# Fitting a minibinder to a gamma-glutamyltranspeptidase-like protein

This site poses a chemical problem: a binder has to cover greasy helical side chains, satisfy the backbone hydrogen bonds of an exposed strand, and accommodate the charged residues around both. The target is a putative gamma-glutamyltranspeptidase 3-like protein from Pentapetalae, possibly a single domain of it, and the binder has 72 residues.

Target sequence: MTPIIVLKDNQLAGVLGGSGGMYIIPAVIQVFLNHFIIGMEPLAAVQSPRVYHKLIPNVVLYENWTVLDGDHIELPEERKQFLEERGHQLEPKEGGAICQLVVQNLQNPMDKGWKNRKVPKDLIFRGMLTAVSDPRKDGRPAAI

Starting binder: EEDVEWKIKEGLKVYLRFYEEKEEDDKEEPGMFILDIEPDGNRYRFTNPYSSAKYSGEIYKLLQILLDLIKN

Modelled complex:
């Protein structure tokens, strides 16, 4: 897998990667937009429901499934309605791609001597890096 | 190289560039694409160092949809 590089004003701001074949690039583009352009927190950016489009058929595929750990991922009804008002046909999709995100938190002062509050274990990086994993990790739809 | 500009709000510009793969001997290296977005005076560059021009249509369509969603 080839990593995707994000620069902010010519400085390294993040790295994205994924798995899922043809769905990788659509997924990482959405995570990129969610975090860097919309301003979602890193985990939220990765978790947000995704859409896909393969040109033919001319439909928007929207995520609608439950991952094995019980979390349901579905494009909100408001977003579905917005797309329908623009003339899109929608179809549900189970699964897609798994995306990983590492972002550089610029000038995030993490004092090693501060308070009794600890950084969550899955965020073991200190200083300027935050790494998140995709909870979709299994990619398996909630089937019968 | 294709530049596509979307006006999501005042001062926001989006540029999509595809660089064609270069043929060297009898092998073709995949190209790449760069997506530049300039919100509020900052420039974010998303660089995909592996891309094929055959996927440009799907990427373009996806971006149209996503940028419309961001615009609300």
């Amino acid at each position: 897998m080839t990593p995707i590089i994000v620069l902010k004003d010519n400085q390294l701001a993040g790295v994205l990667g994924g798995s899922g074949g043809m769905y990788i690039i659509p997924a990482v583009i959405q995570v990129f937009l969610n975090h860097f352009i919309i301003g979602m927190e890193p985990l939220a950016a990765v978790q947000s429901p995704r859409v896909y489009h393969k040109l033919i058929p001319n439909v928007v595929l929207y995520e609608n499934w439950t991952v094995l750990d019980g979390d349901h991922i579905e494009l909100p009804e408001e977003r579905k309605q917005f797309l329908e008002e623009r003339g899109h046909q929608l179809e549900p999709k189970e699964g897609g791609a798994i995306c990983q995100l590492v972002v550089q938190n610029l000038q995030n002062p993490m004092d090693k001597g501060w308070k009794n509050r600890k950084v969550p274990k899955d965020l073991i990086f200190r200083g300027m890096l935050t790494a998140v994993s995709d909870p979709r990790k299994d990619g398996r739809p909630a089937a019968i | 190289e294709e530049d596509v500009e979307w006006k999501i709000k005042e001062g926001l510009k989006v540029y999509l560039r595809f660089y064609e793969e270069k043929e060297e001997d009898d092998k073709e290296e995949p190209g790449m694409f760069i997506l530049d977005i300039e919100p509020d005076g900052n420039r974010y560059r998303f660089t995909n160092p592996y891309s094929s021009a055959k996927y440009s249509g799907e990427i373009y369509k996806l971006l149209q949809i996503l940028l419309d969603l961001i615009k609300n």

All structures and effects described here come from computation, not from experiment.

At the start, the binder's strand 6 pairs with the target's backbone at I5, L7 and D9. Side chains from its strands 5 and 6 cover the target helix bearing I25, I29 and F32, while its helix 1 runs from target L55 to F82. Every substitution is in the binder, and each design is compared with the reference, the best design so far.

## E58K

How would you describe the impact of E58K on binding?

Result: Positive, by prediction.

Position 58, in helix 1, lies against target K54 and L55 as either glutamate or lysine. Elsewhere, binder N42 gains target K8 and binder F46 gains target L16, while binder L62 loses target V51. Charge offers no easy explanation, since the new lysine sits beside a target lysine, so the gain may come from a small shift in overall fit. This design becomes the reference.

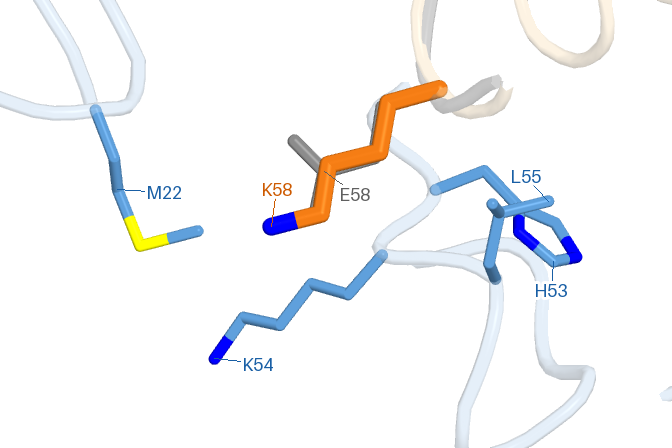
E58K near target H53, K54 and L55, with the old side chain gray, the new one orange and target residues blue. Each close-up shows one of several predicted models, with close polar atoms joined by dashes; some don't hold up in repeat predictions, and the text doesn't count them.

## Y44F

What's the verdict on Y44F?

Result: Unfavourable, with weaker predicted binding.

Removing the hydroxyl leaves this strand 6 ring touching the same target residues: K8, F32, F36 and I37. The losses lie elsewhere, as binder F46, N48 and K58 let go of target L16, I25 and L55, respectively. The ring's own contacts do not explain the decline. The reference keeps Y44.

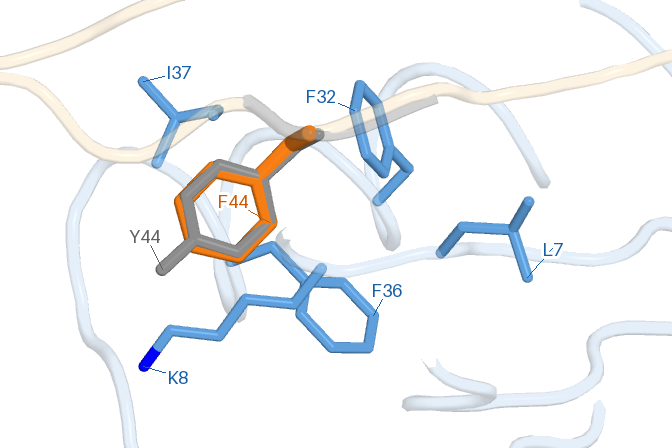
Y44F with target K8, F32, F36 and I37.

## F33M and F46W

Do F33M and F46W make the binder–target association less stable?

Result: Yes, it is predicted to be far less stable.

In strand 5, F33 rests on target I25 and I29, which methionine only grazes. In strand 6, tryptophan at 46 retains target I4, V28, I29 and F32 but loses L16. A flexible chain may cover the helix poorly, and the larger ring may fit less deeply, but their effects cannot be separated. Neither is kept.

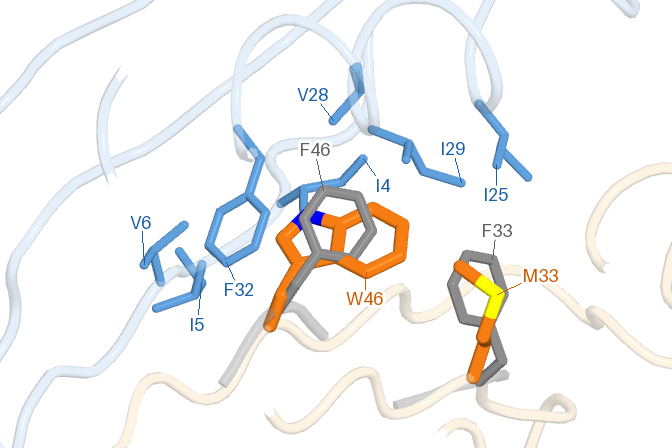
F46W and F33M with target I4, I25, V28, I29 and F32.

## P39K and Y44F

What is the expected effect of P39K together with Y44F?

Result: They are expected to enhance binding.

Lysine replaces proline in strand 5 and still touches target I37. F44 keeps the tyrosine's partners, and binder N42 gains contact with target D9. Since Y44F alone does worse against the same reference, P39K appears to make the difference, at least alongside F44. Removing proline's backbone constraint may help the neighbouring residues settle. Both substitutions enter the reference.

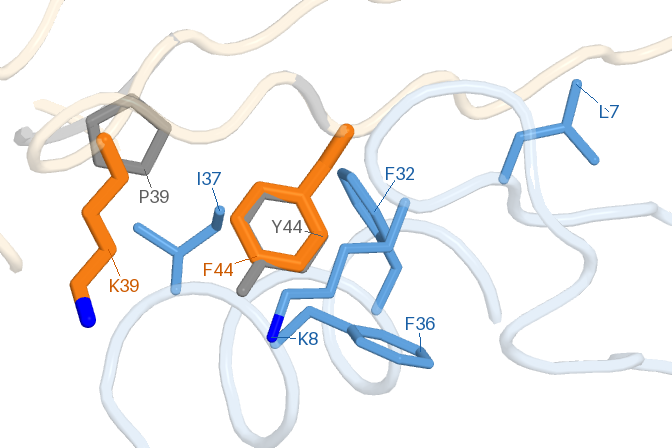
Y44F and P39K with target K8, F32, F36 and I37.

## F44K and I70M

How would you describe the impact of F44K with I70M?

Result: Strongly negative, in the model.

Lysine at 44 hydrogen-bonds to the backbone of target F36 but loses target I37. Methionine at 70, in helix 1, keeps target I38 and loses L33. Binder N42 also parts from target K8 and D9, and new hydrophobic contacts elsewhere do not compensate. Placing a charge among aromatic rings is plausibly costly, though I70M may share the blame. The reference stands.

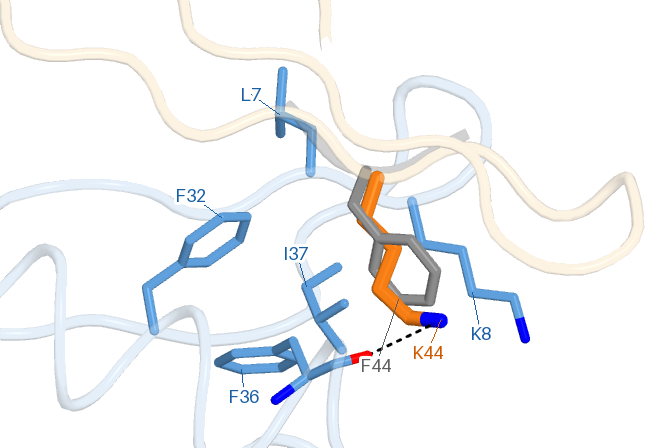
F44K with target K8, F32, F36 and I37.

## T47I

What's the verdict on T47I?

Result: Neutral, with predicted binding about the same.

The backbone hydrogen bond between this strand 6 position and target I5 survives. Isoleucine adds contact with target L7, as does binder R45, without a clear benefit. The position seems to work mainly through its backbone, which suits either of these strand-favouring, branched residues. T47 stays.

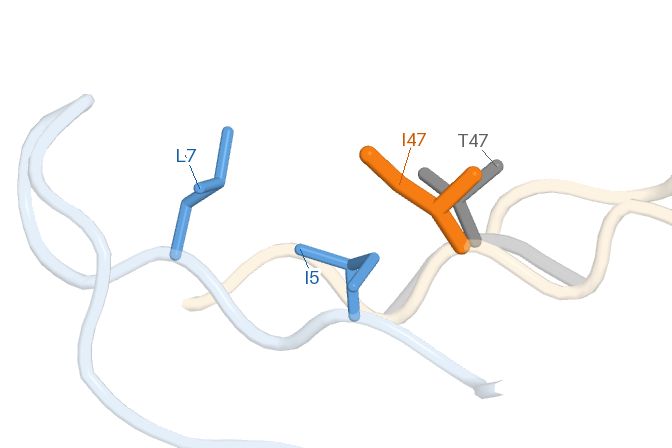
T47I with target I5 and L7.

## L35A

Does L35A make the association less stable?

Result: Yes, the computed association is much less stable.

Leucine in strand 5 leans on target F32, whereas alanine makes no lasting contact with the target. Binder F33 also loses target I25, binder F46 loses L16, and binder N42 loses its packing against D9. This lone substitution suggests that leucine both covers F32 and supports the surrounding interface. L35 is retained.

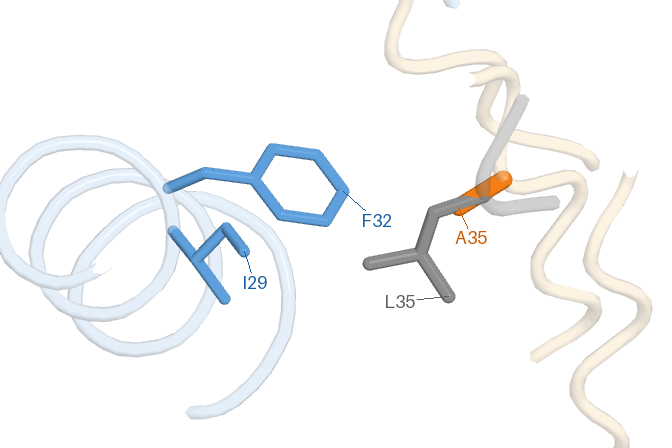
L35A with target I29 and F32.

## K58R

What is the expected effect of K58R?

Result: It is expected to have little effect.

Arginine keeps the positive charge and the contact with target K54. It adds a hydrogen bond to that residue's backbone but gives up target L55, and the two changes may roughly cancel. The reference keeps K58.

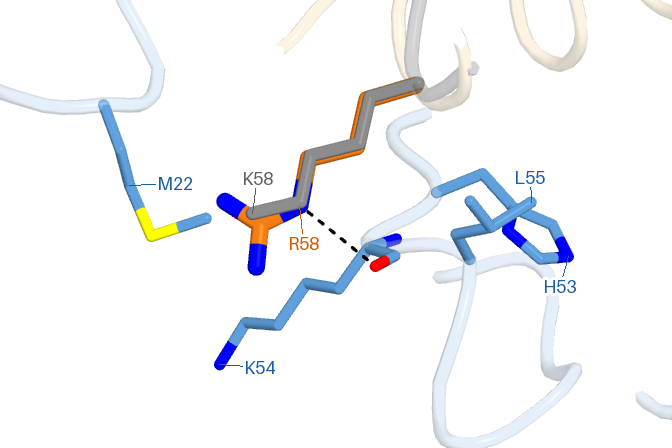
K58R near target H53, K54 and L55.

## F46I and Y50N

How would you describe the impact of F46I with Y50N?

Result: Negative, according to the prediction.

Isoleucine at 46 keeps target I4 and F32 and picks up V6, but no longer reaches L16, V28 or I29. In the following loop, N50 hydrogen-bonds to target T2, where tyrosine lay against it. Binder T47 loses its backbone bond to target I5. Isoleucine may underfill the space between the target's strand and helix, although Y50N could also disturb the pairing. Neither is carried forward.

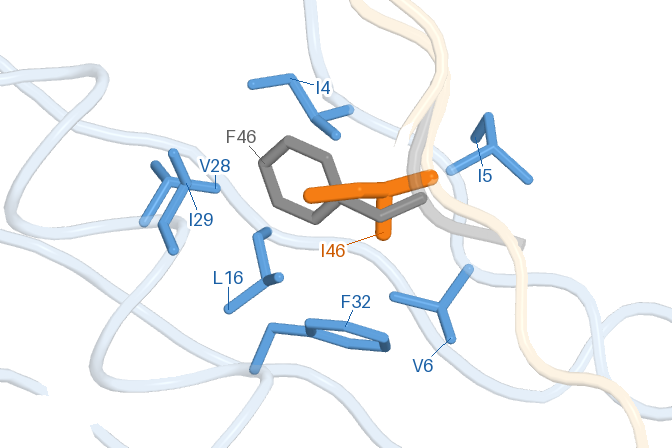
F46I with target I4, V6, L16, V28, I29 and F32.

## R43Q

What's the verdict on R43Q?

Result: Neutral, as modelled binding hardly changes.

This strand 6 residue hydrogen-bonds to target D9 through its backbone, and glutamine does the same. Although arginine is close to an aspartate, its charge appears to add little. R43 stays.

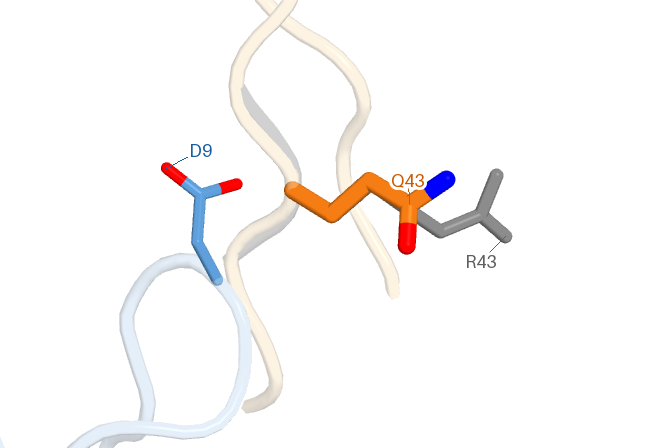
R43Q with target D9.

## R43L

Does R43L make the association less stable?

Result: No, predicted stability is about the same.

Leucine cannot hydrogen-bond through its side chain, yet the backbone bonds to target D9 persist. Charged, polar and hydrophobic residues all fare alike here, suggesting that the main chain does the work. The reference is unchanged.

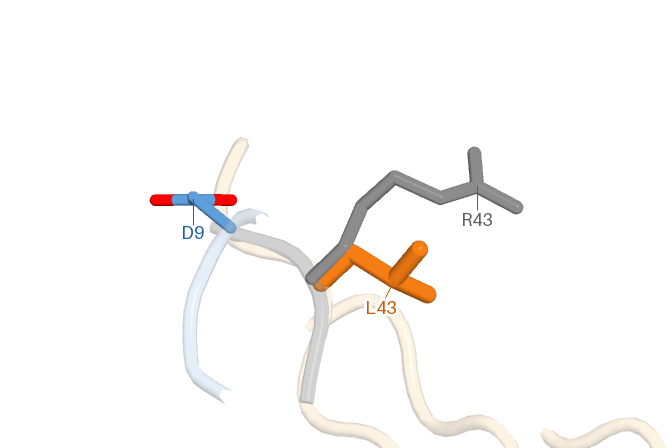
R43L with target D9.

## I65N and L69G

What is the expected effect of I65N with L69G?

Result: They are expected to diminish binding greatly.

In helix 1, I65 lies against target H53 and H88, while asparagine offers only a hydrogen bond to H88. L69 nestles among target R79, F82 and L83, while glycine scarcely brushes F82. Binder K61 and I70 also lose target L55 and L33, respectively. Lost hydrophobic burial is a likely cause, and glycine may weaken the helix too, but neither substitution is isolated. Both are dropped.

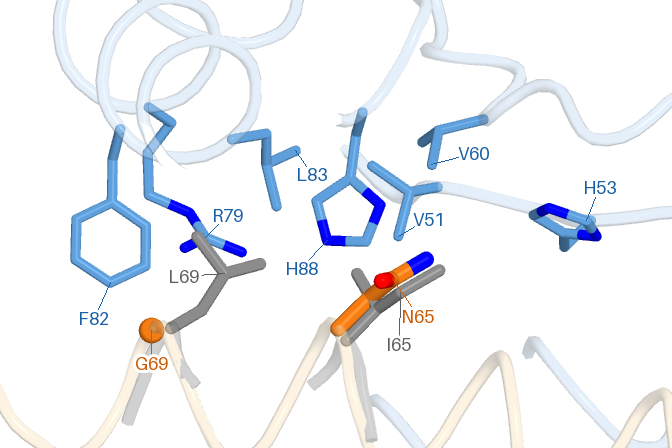
I65N and L69G with target H53, R79, F82, L83 and H88.

## F44N and R45S

How would you describe the impact of F44N with R45S?

Result: Very negative, as computed.

Asparagine at 44 still touches target F32 and I37 but loses K8 and F36, and binder N42 detaches from target K8 and D9. Serine at 45 preserves the backbone bond to target L7. The contacts point toward loss of the ring, echoing the design with F44K, though serine's contribution is unknown. The reference stands.

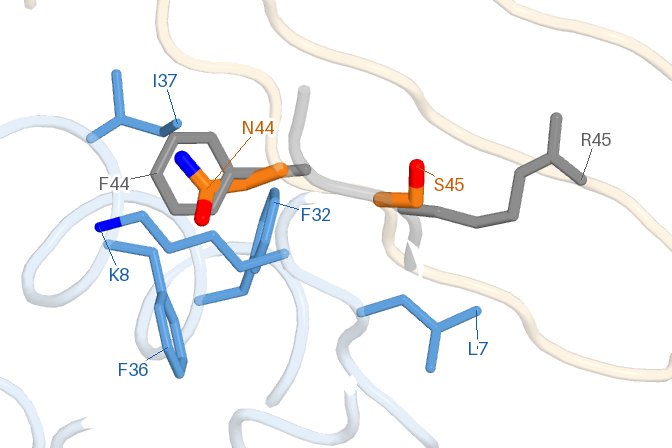
F44N and R45S with target L7, K8, F32, F36 and I37.

## I37V and Y55M

What's the verdict on I37V with Y55M?

Result: Favourable, with predicted binding improved.

In strand 5, the smaller valine keeps both of isoleucine's partners, target F32 and I37. In helix 1, Y55 has no consistent target contact, and methionine only just reaches target M22. These modest changes do not clearly explain the gain, and neither substitution can be credited alone. Both enter the reference.

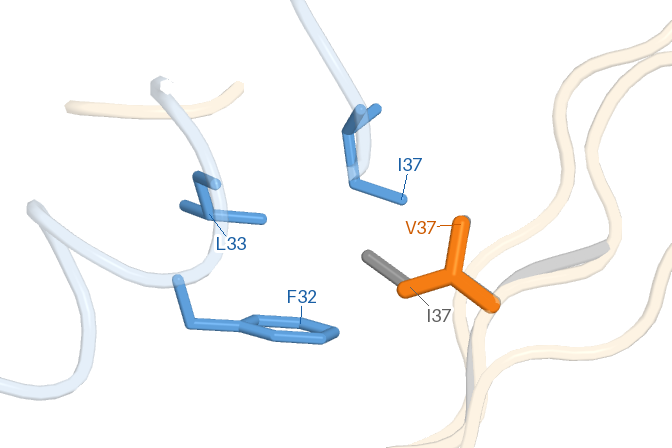
Binder I37V with target F32, L33 and I37.

## L35Y and K58L

Do L35Y and K58L make the association less stable?

Result: Yes, far less stable by prediction, with no reliable bound arrangement emerging.

In the reference, L35 touches target F32, and K58 touches target K54 and L55. The new contacts are too uncertain to interpret. Tyrosine might crowd F32, or leucine might suit the partly polar loop poorly, but both ideas are conjecture. Neither substitution is kept.

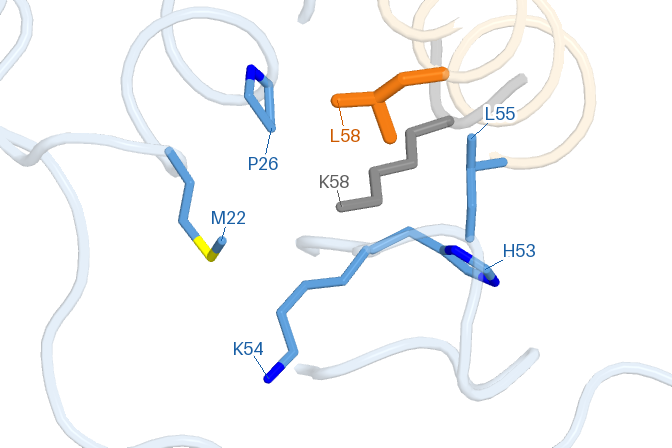
K58L near target H53, K54 and L55.

## G57S and D68E

What is the expected effect of G57S with D68E?

Result: They are expected to leave binding about the same.

Both positions are in helix 1. Serine at 57, like glycine, only skims target L55. Glutamate at 68 preserves the contact with target F82 and the salt bridge to R86, lies more closely against R86, and adds a hydrogen bond to target H88. Exposed polar bonds compete with water, which may be why the pair brings no clear gain. The reference stays as it is.

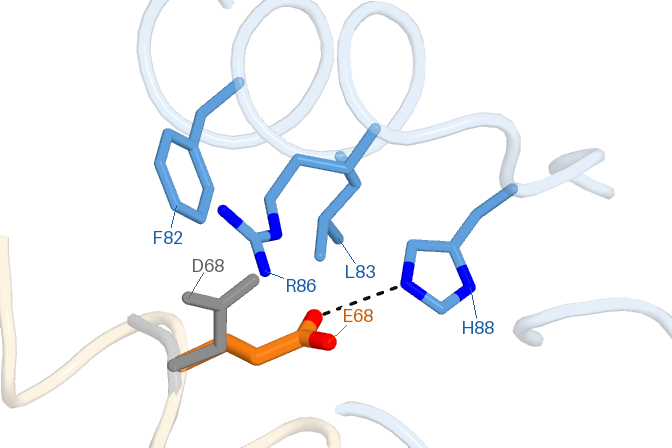
D68E with target F82, R86 and H88.

## K61T

How would you describe the impact of K61T?

Result: Negligible, in the prediction.

The shorter threonine in helix 1 retains target H53 but loses L55, while binder L12 gains target I37. Lysine's length and charge seem dispensable here. K61 stays.

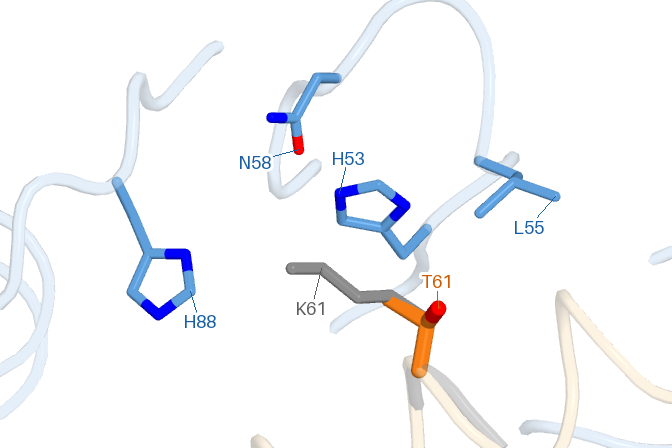
K61T with target H53, L55 and H88.

## What this target wants from a binder

The best design carries I37V, P39K, Y44F, Y55M and E58K. Its modelled interface is confident, and it is predicted to bind far better than the start.

Final binder: EEDVEWKIKEGLKVYLRFYEEKEEDDKEEPGMFILDVEKDGNRFRFTNPYSSAKMSGKIYKLLQILLDLIKN

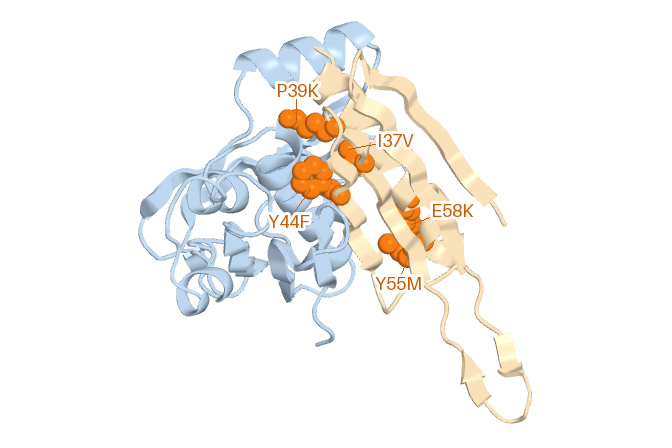
The final complex, with the target pale blue, the binder pale orange and side chains that differ from the start as orange spheres.

The predictions favour a well-filled hydrophobic face over target I25, I29 and F32. Binder L35 has the clearest individual support. Phenylalanine at 33 and 46 and a ring at 44 also appear important, although that evidence comes from paired substitutions, and F44 is favoured over tyrosine only in company with K39. Valine suffices at binder position 37.

Along the target's strand edge, the models favour intact backbone pairing by binder residues 43, 45 and 47, with latitude in the side chains at 43 and 47. In helix 1, they favour hydrophobic I65, L69 and I70 and prefer lysine or arginine to glutamate at 58. Either aspartate or glutamate at 68 can pair with target R86.

The designs predicted to fare worst shrink the hydrophobic anchors, make them polar or more flexible, or put bulkier rings at 35 or 46. Those are the changes to avoid, even when they bring a new hydrogen bond.